An antibody at this site has to handle greasy and polar chemistry side by side. The target, an HTH arsR-type domain-containing protein, presents helices bearing leucines and a tyrosine next to a turn and strands rich in glutamine, glutamate and arginine. Covering the nonpolar patches can favor binding, but any polar group buried along the way gives up water and needs a new partner.

The target sequence is: MSSTESPDLTRMRQSADEAGRLLKALGNPDRLLLLCLLSQGESHVGGLEERLGIGQPTLSQQLGVLRREGLVETRKDGKQVYYRISSPQALAVIQTLYRLYCAEDGQ

The starting antibody Fv is: VH: EVQLVESGGGLVQPGGSLRLSCAASGFTLRYYMIHWVRQAPGKGLEWVASIWRFFSLTYYADSVKGRFTISADTSKNTAYLQMNSLRAEDTAVYYCARRWTLLSPDEDYWGQGTLVTVSS VL: DIQMTQSPSSLSASVGDRVTITCRASQSISLFLAWYQQKPGKAPKLLIYSADSRASGVPSRFSGSRSGTDFTLTISSLQPEDFATYYCQQLNLESVTFGQGTKVEIK

Computed backbone of the complex, before any changes:
């Protein structure tokens, strides 16, 4: 009846599961580009579609994944729905990726 | 080090044209939004235009739409502001900047500014 | 465009005073607000990003806070080098908006 896994290992596995889920959500070029745009500020669907050249329904599918995984959240302003980054963990990861692939700071 | 250097300011008559340059060093310009911000004498800061070359995005303030064109030459790591149909109210110091963002929150860089005077 | 209403337009204060400057955004802007300091003949200098985070090298007497669409810059004990004009700045993907500025003068 006793667990053979220590409480420390159990907590480590739970953290690894959360991190793995985050990395899967980020592992799509369109979703990374959406988060990159949203790092500049919140935007509504039409604004994102215009910027990335991604048409429906693909844009809605990718935003849906981001929202379901808690990486973005929405607010309404009249008939427009605005998306914004809502995950500190996602933000930290994409900051690192941006620095590795786009920054040329040679420090 | 990151640097932005504006040039091309000067005296021009109303209705005239001028092209400003923003030479970037210490980073690859195409990956970042670059902004032009102006300040009329004794006045506050006013955003003018932005470009994000990576996404082929440009944005303009309503006051300059149709008259100004922002562009970038990635081979020269330089952004430009083409100003046409200039008016007296366009007289200002023009700054280029790479602003802070959530991706680069503590990275905010401004040039020294270049003066544009539109006068008869 | 989002409008930023900054107040007061000017204030007089003595060294050691606590100074408070406020910006109100015309709509929700989440974390996309910064505070800048500008001295005559110089480009603006970033003090606070993401509403409440101090930029590198900025003294701890500067702090930012947010309540809904109201944002506050506080200088806890004014120093001689702090006499300058302060601007709030809002970022959206499509635009940048500055407050009209607050000139802090020696009394």
């Amino acid at each position: 009846m006793s667990s053979t896994e220590s409480p420390d290992l159990t907590r480590m596995r739970q953290s690894a599961d959360e991190a793995g889920r985050l990395l899967k959500a980020l592992g799509n070029p369109d979703r990374l580009l959406l988060l990159c745009l949203l790092s500049q500020g919140e935007s509504h669907v039409g604004g994102l579609e215009e910027r990335l050249g991604i048409g429906q329904p693909t844009l809605s599918q990718q935003l849906g994944v981001l929202r379901r995984e808690g990486l973005v959240e929405t607010r309404k302003d009249g008939k427009q729905v605005y998306y914004r980054i809502s995950s500190p963990q996602a933000l930290a990861v994409i900051q690192t990726l941006y620095r590795l692939y786009c920054a040329e700071d040679g420090q | 080090e990151v640097q932005l250097v504006e040039s091309g300011g000067g005296l021009v008559q109303p209705g005239g044209s001028l092209r400003l340059s923003c030479a970037a060093s210490g980073f690859t310009l195409r990956y970042y939004m670059i902004h032009w911000v102006r300040q009329a004498p004794g006045k506050g800061l006013e955003w003018v235009a932005s470009i994000w070359r990576f996404f082929s995005l440009t944005y303009y303030a309503d006051s300059v739409k149709g008259r100004f064109t922002i562009s970038a030459d990635t081979s020269k790591n330089t952004a430009y502001l083409q100003m046409n149909s200039l008016r007296a109210e366009d007289t200002a110091v023009y700054y280029c900047a790479r602003r802070w963002t959530l991706l680069s929150p503590d990275e905010d860089y401004w040039g020294q500014g270049t003066l544009v005077t539109v006068s008869s | 465009d989002i409008q930023m209403t900054q107040s007061p337009s000017s204030l007089s204060a003595s060294v050691g005073d606590r100074v408070t400057i406020t910006c109100r955004a015309s709509q929700s802007i989440s974390l996309f607000l910064a505070w800048y300091q500008q001295k005559p003949g110089k480009a603006p200098k970033l003090l606070i990003y993401s509403a409440d985070s101090r930029a590198s090298g900025v003294p701890s007497r500067f702090s930012g806070s947010r309540s809904g669409t109201d944002f506050t810059l506080t200088i806890s004990s004014l120093q001689p080098e702090d006499f300058a004009t302060y601007y709030c700045q809002q970022l959206n993907l499509e635009s940048v908006t500055f407050g009209q500025g607050t000139k802090v003068e020696i009394k």

Binder residues are marked HC (heavy chain) or LC (light chain), and unmarked residues belong to the target. Numbering runs sequentially along each chain and follows no antibody scheme. All structures and outcomes here are computed, and none has been checked by experiment. Each round makes one or more replacements in the template, the best design up to that point, and is judged against it.

## Round 1: LC I29S

LC I29S is predicted to be harmless. The isoleucine in CDR-L1 has no steady hold on the target, and the serine only grazes R84, while neighboring LC S30 loses its contact with that arginine. The template is unchanged.

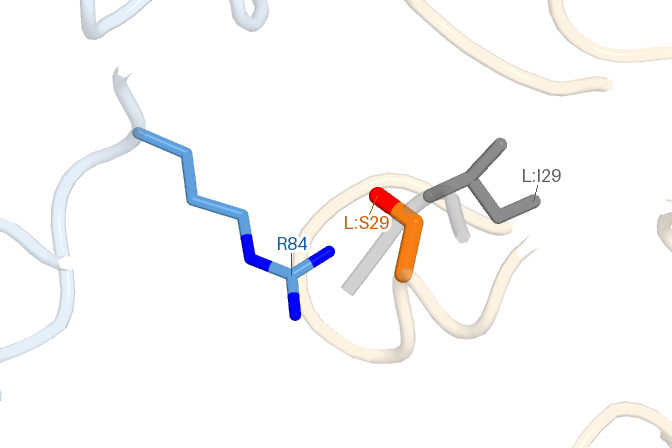
LC I29S near target R84, with the old binder laid onto the new pose, the old side chain in gray, the new one in orange and target residues in blue. Throughout, dashed lines are the polar contacts of just the one model drawn; some don't hold up in repeat predictions, and the text doesn't count them.

## Round 2: HC Y32K, LC F32Y/E94R

HC Y32K with LC F32Y/E94R leaves predicted binding about level. HC K32 hydrogen-bonds to Y98, where the tyrosine made nonpolar contact. LC Y32, with its added hydroxyl, bonds to the backbone of L38 and I85. LC R94 trades the glutamate's salt bridge with R51 for one with E50, but now sits near the like charge of R51. Gains and costs may cancel, and none of the three is kept.

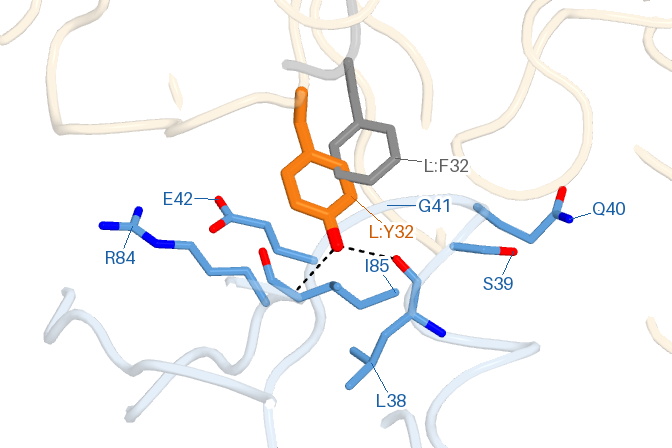
LC F32Y with target L38, S39 to E42, R84 and I85.

## Round 3: HC S104F

HC S104F is predicted to strengthen binding. The serine in CDR-H3 hardly reaches Y98, whereas the phenylalanine lies against Q95, Y98 and R99 along one target helix. A broad ring can cover both the tyrosine and the aliphatic stems of its polar neighbors, which probably explains the gain. This design becomes the template.

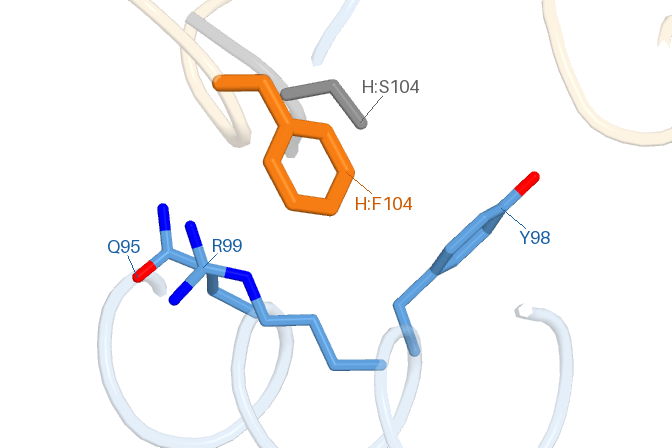
HC S104F beside target Q95, Y98 and R99.

## Round 4: HC R99L/F104S, LC I29D

Combining HC R99L/F104S with LC I29D gives a poorer predicted binder. Serine at HC 104 gives up the ring's contacts, and HC 99 has no steady partner as either residue here. LC D29 forms a salt bridge with R84 but also approaches the negative E42. Undoing round 3 is a likely cost, though the effects cannot be separated. The template stands.

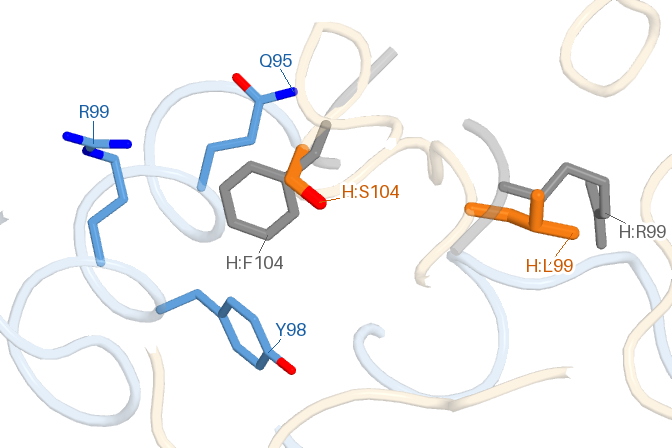
HC F104S/R99L with target Q95, Y98 and R99.

## Round 5: LC N92G

LC N92G makes no appreciable difference to predicted binding. Asparagine and glycine at this CDR-L3 position both merely skim the Q40 to E42 turn, so the side chain seems to contribute little. The template keeps its asparagine.

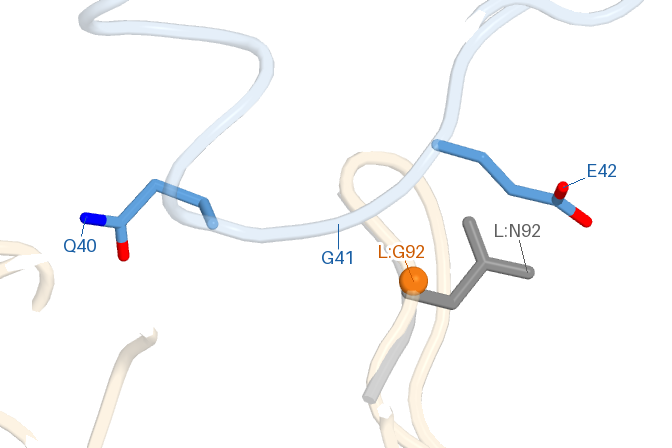
LC N92G next to target Q40, G41 and E42.

## Round 6: HC T101N

HC T101N is predicted to be helpful. Threonine and asparagine both rest against Q40 from CDR-H3, so the contacts do not explain the improvement. An amide can both donate and accept hydrogen bonds and is a plausible partner for glutamine, but no such bond is evident in this round. HC N101 joins the template.

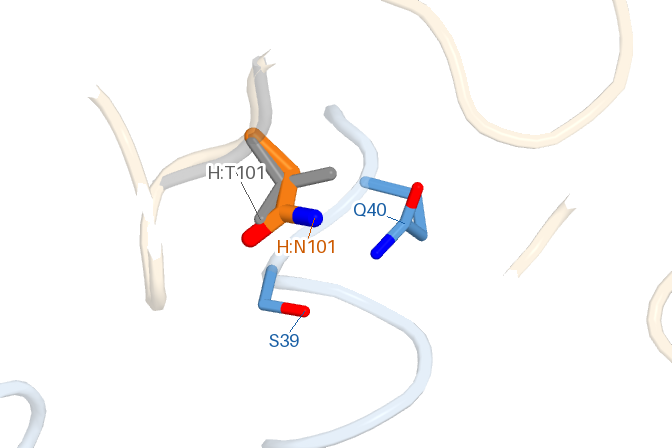
HC T101N with target S39 and Q40.

## Round 7: LC L93R

LC L93R is predicted to weaken binding. The leucine in CDR-L3 touches L37, Q40 and S43. Arginine still touches L37 and Q40, and adds a hydrogen bond to S43 and a backbone pairing with Q40. Those bonds may not repay the cost of placing a charge beside nonpolar L37, with positive R51 nearby. The leucine stays.

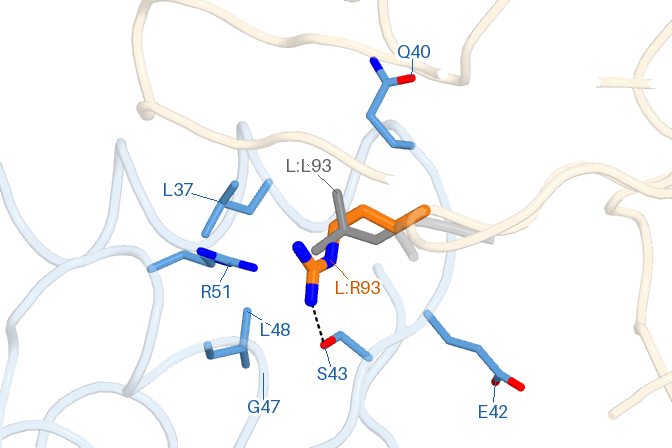
LC L93R among target L37, Q40, E42, S43, G47, L48 and R51.

## Round 8: HC Y59N/L103P, LC L91S

HC Y59N/L103P with LC L91S is predicted to be very harmful. HC L103 sits against S39, L91, I94 and Q95 and bonds to Q95 through its backbone, while proline only brushes Q95. Next door, HC L102 loses its backbone pairing with S39. Proline lacks an amide hydrogen and restricts the backbone, so it may distort CDR-H3. However, HC N59 also withdraws from R51 and LC S91 from Q40, so the cost may be shared. All three are discarded.

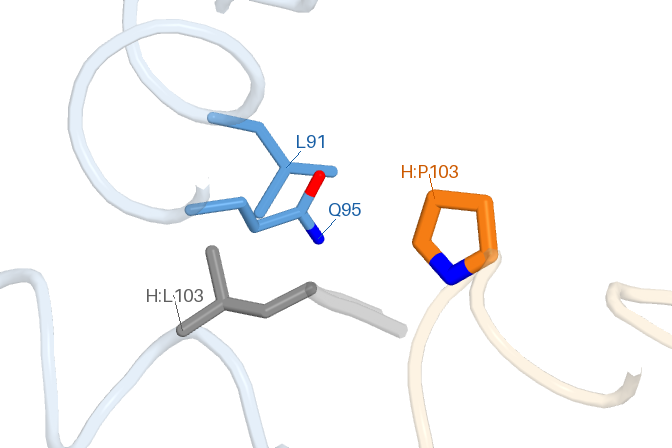
HC L103P near target L91 and Q95, with the old binder laid onto the new pose.

## Round 9: LC N92G

On the present template, LC N92G is predicted to be harmless. Here the asparagine pairs backbone to backbone with Q40, while glycine stays only loosely against the turn. That bond appears dispensable, and the template does not change.

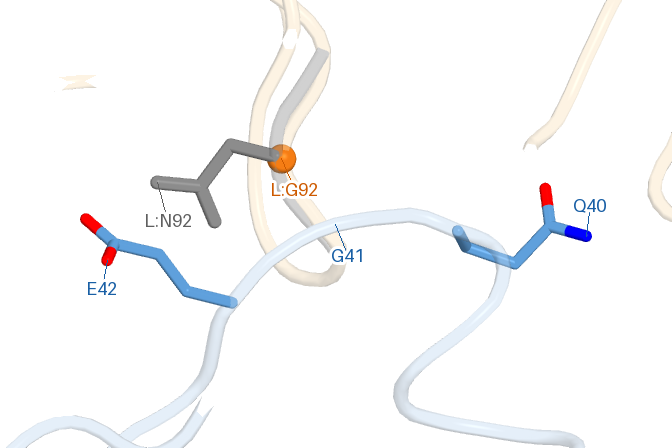
LC N92G beside target Q40, G41 and E42.

## Round 10: LC I29S

With LC I29S, predicted binding stays about the same. The serine hydrogen-bonds to E42, where isoleucine had no steady partner, but LC F32 slips off R84 and LC L91 off Q40. A bond to an exposed carboxylate competes with water and may be worth little. The replacement is set aside.

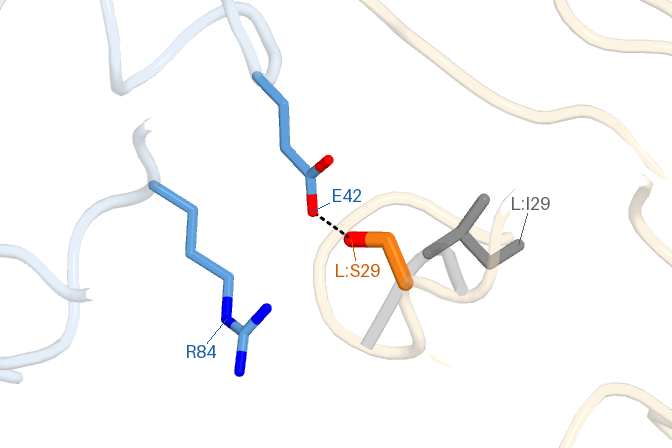
LC I29S with target E42 and R84.

## Round 11: HC T28S, LC L91I/N92S

HC T28S with LC L91I/N92S has a neutral predicted effect. HC T28, in CDR-H1, loses its hydrogen bond to E104, and both CDR-L3 positions loosen their hold on Q40. These conservative changes suggest that the lost contacts carry little weight, at least in this combination. The template is retained.

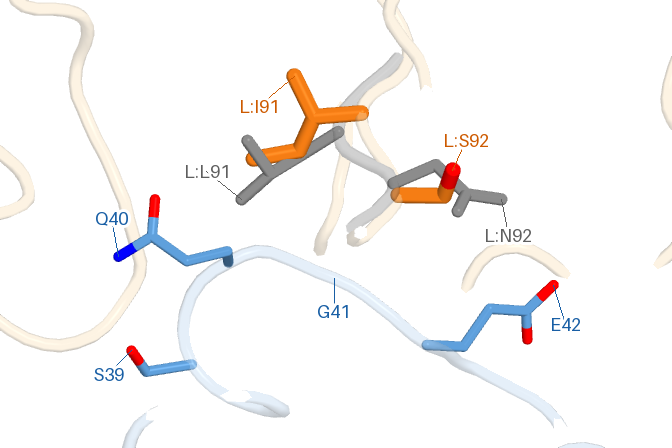
LC N92S/L91I along target S39 to E42.

## Round 12: HC F55I/P105I, LC L93M

HC F55I/P105I with LC L93M yields a far poorer predicted binder. HC F55, in CDR-H2, covers the nonpolar patch of L33, C36, L37 and L52, whereas isoleucine only grazes L37. LC M93 leaves Q40 and extends toward G47 and L48. HC 105 is marginal to the interface either way, but removing its proline could loosen CDR-H3, and HC L103 does lose touch with target L91. No single cause is established, and nothing carries forward.

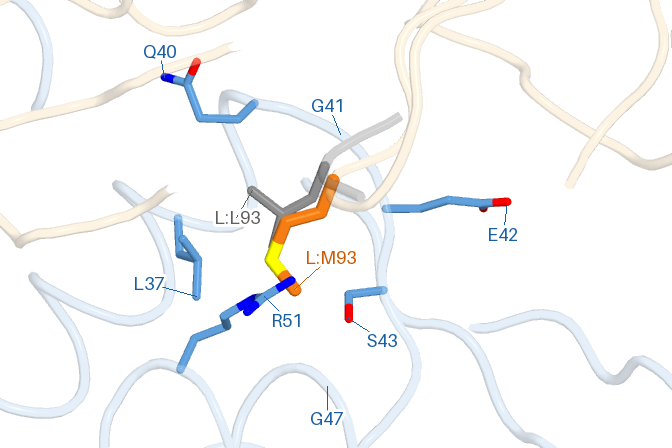
LC L93M among target L37, Q40 to S43, G47 and R51.

## Round 13: HC L57R/Y59K/F104V

HC L57R/Y59K/F104V is predicted to weaken binding. Valine at HC 104 still touches Y98 but no longer reaches Q95 or R99. In CDR-H2, HC R57 lies against R51 as the leucine did, and HC K59 abandons R51 for a salt bridge with E50. Both the smaller side chain and the positive charge added near R51 are plausible costs. The template is unchanged.

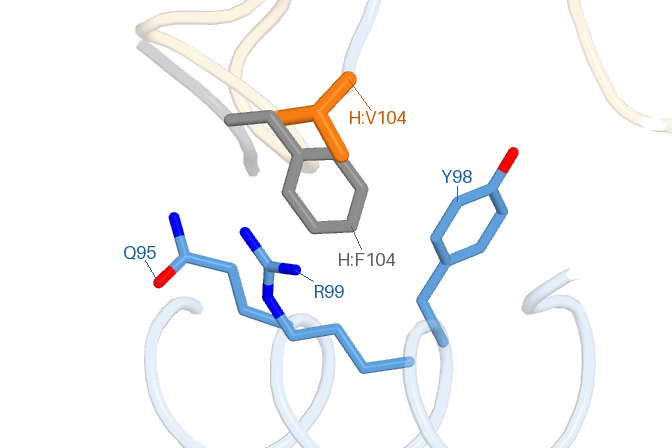
HC F104V facing target Q95, Y98 and R99.

## Round 14: HC F55L, LC I29S/F32Y

HC F55L with LC I29S/F32Y makes a better predicted binder. LC Y32 keeps the phenylalanine's contacts with G41 and R84 and adds hydrogen bonds to the backbone of L38 and I85. LC S29 settles against R84, and elsewhere HC N101 and HC R99 bond to Q40. HC L55 only skims L33 and L37, so losing the ring's contacts is not enough to explain round 12.

The tyrosine is an appealing explanation, since it satisfies target backbone groups. Yet it made the same bonds in round 2 without a net gain, and it is never tested alone. The credit belongs to the set, which becomes the template.

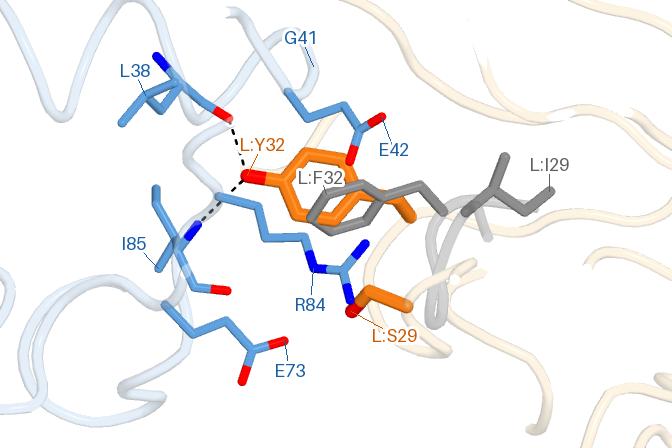
LC F32Y/I29S with target L38, G41, E42, E73, R84 and I85.

## Round 15: LC S28G

LC S28G is predicted to be harmless. Serine and glycine at this edge of CDR-L1 are both only in passing contact with R84, so there seems little to lose. A new contact between LC L31 and S86 brings no evident benefit, and the serine remains.

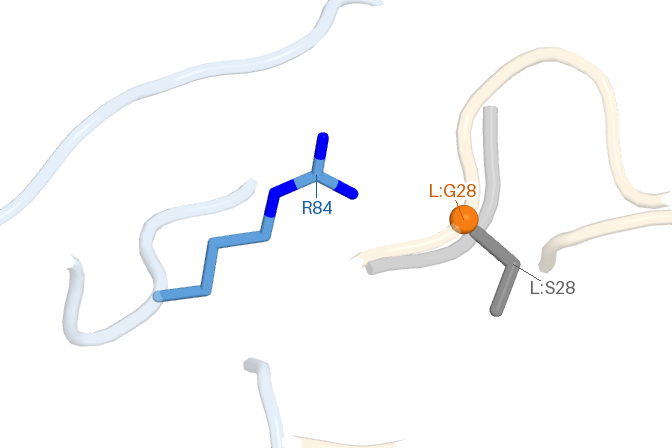
LC S28G near target R84.

## Round 16: HC Y31I, LC Q27Y/S28P

HC Y31I with LC Q27Y/S28P leaves predicted binding essentially unchanged. HC I31 keeps the backbone bond to Y98 and the contact with A103 but lets go of C102 and E104. LC Y27 preserves the glutamine's contacts with R75, K76 and R84, and LC P28 adds a backbone bond to R84. Reliance on backbone atoms may explain this tolerance. The template stays as it is.

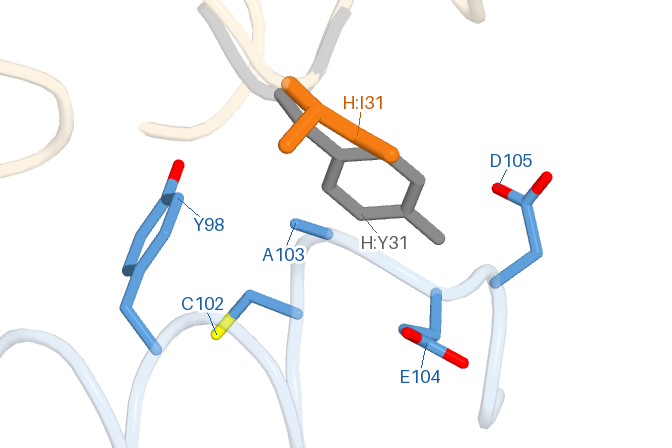
HC Y31I with target Y98 and C102 to D105.

## Round 17: LC L91N

LC L91N is predicted to be harmful. The leucine lies lightly along S39 to E42, while asparagine hydrogen-bonds to the backbone of Q40. Farther away, the bonds from HC T28 to E104 and HC T58 to R51 disappear. Nonpolar bulk here may support the antibody's own loops, which would fit isoleucine being tolerated in round 11 and serine appearing in the losing set of round 8. The leucine is kept.

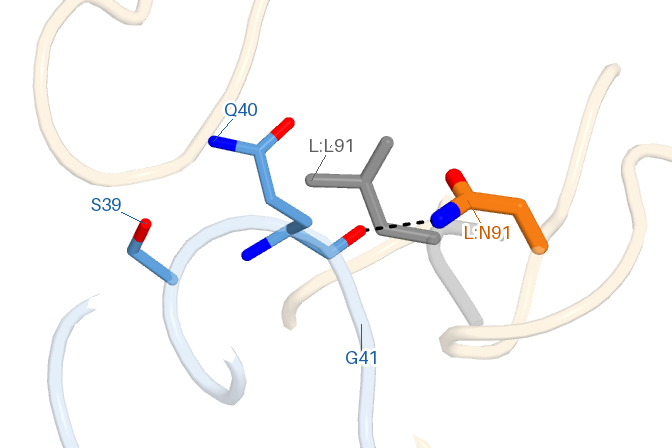
LC L91N beside target S39, Q40 and G41.

## Round 18: HC N101Q

HC N101Q produces a poorer predicted binder. In this template, asparagine both touches Q40 and hydrogen-bonds to it. Glutamine keeps the contact without the bond, and HC T58 loses its bond to R51. The extra methylene probably puts the amide out of register, while threonine has no amide to offer. The asparagine stays.

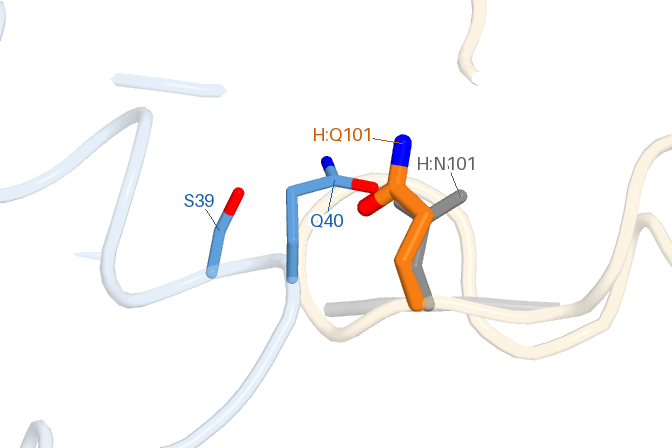
HC N101Q with target S39 and Q40.

## What the target wants

The best design is the template from round 14, carrying HC F55L/T101N/S104F and LC I29S/F32Y. It is a far better predicted binder than the starting antibody, and its interface is modelled with confidence.

Its sequence is: VH: EVQLVESGGGLVQPGGSLRLSCAASGFTLRYYMIHWVRQAPGKGLEWVASIWRFLSLTYYADSVKGRFTISADTSKNTAYLQMNSLRAEDTAVYYCARRWNLLFPDEDYWGQGTLVTVSS VL: DIQMTQSPSSLSASVGDRVTITCRASQSSSLYLAWYQQKPGKAPKLLIYSADSRASGVPSRFSGSRSGTDFTLTISSLQPEDFATYYCQQLNLESVTFGQGTKVEIK

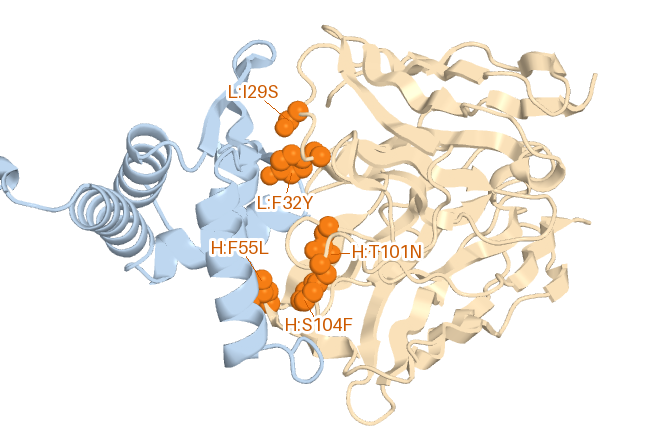
The whole final complex, with the target in pale blue, the binder in pale orange and side chains that differ from the start as orange spheres.

The predictions favor an interface centered on CDR-H3. The clearest preferences, each shown by a single replacement, are a short amide at HC 101 for Q40 and a large aromatic ring at HC 104 for the helix around Y98. Between them, HC L102 and HC L103 cover S39, I85, L91 and I94, with HC L102 pairing with the backbone of S39. These leucines look worth preserving, as does HC W52 against C36, L37 and Y98, although none is tested alone.

On the light chain, the predictions favor leucine at LC 91 and LC 93, beside the Q40 turn and L37. Tyrosine at LC 32 suits the backbone of L38 and I85, but improves the prediction only together with HC L55 and LC S29. LC 28 and LC 92 tolerate glycine, and LC 29 tolerates serine.

The predictions argue against arginine at LC 93, asparagine at LC 91 and a longer amide at HC 101. With less certainty, they also discourage shrinking HC 104, placing proline at HC 103 and adding positive charge to CDR-H2 near R51. On this surface, a new hydrogen bond or salt bridge does not by itself make a better predicted binder.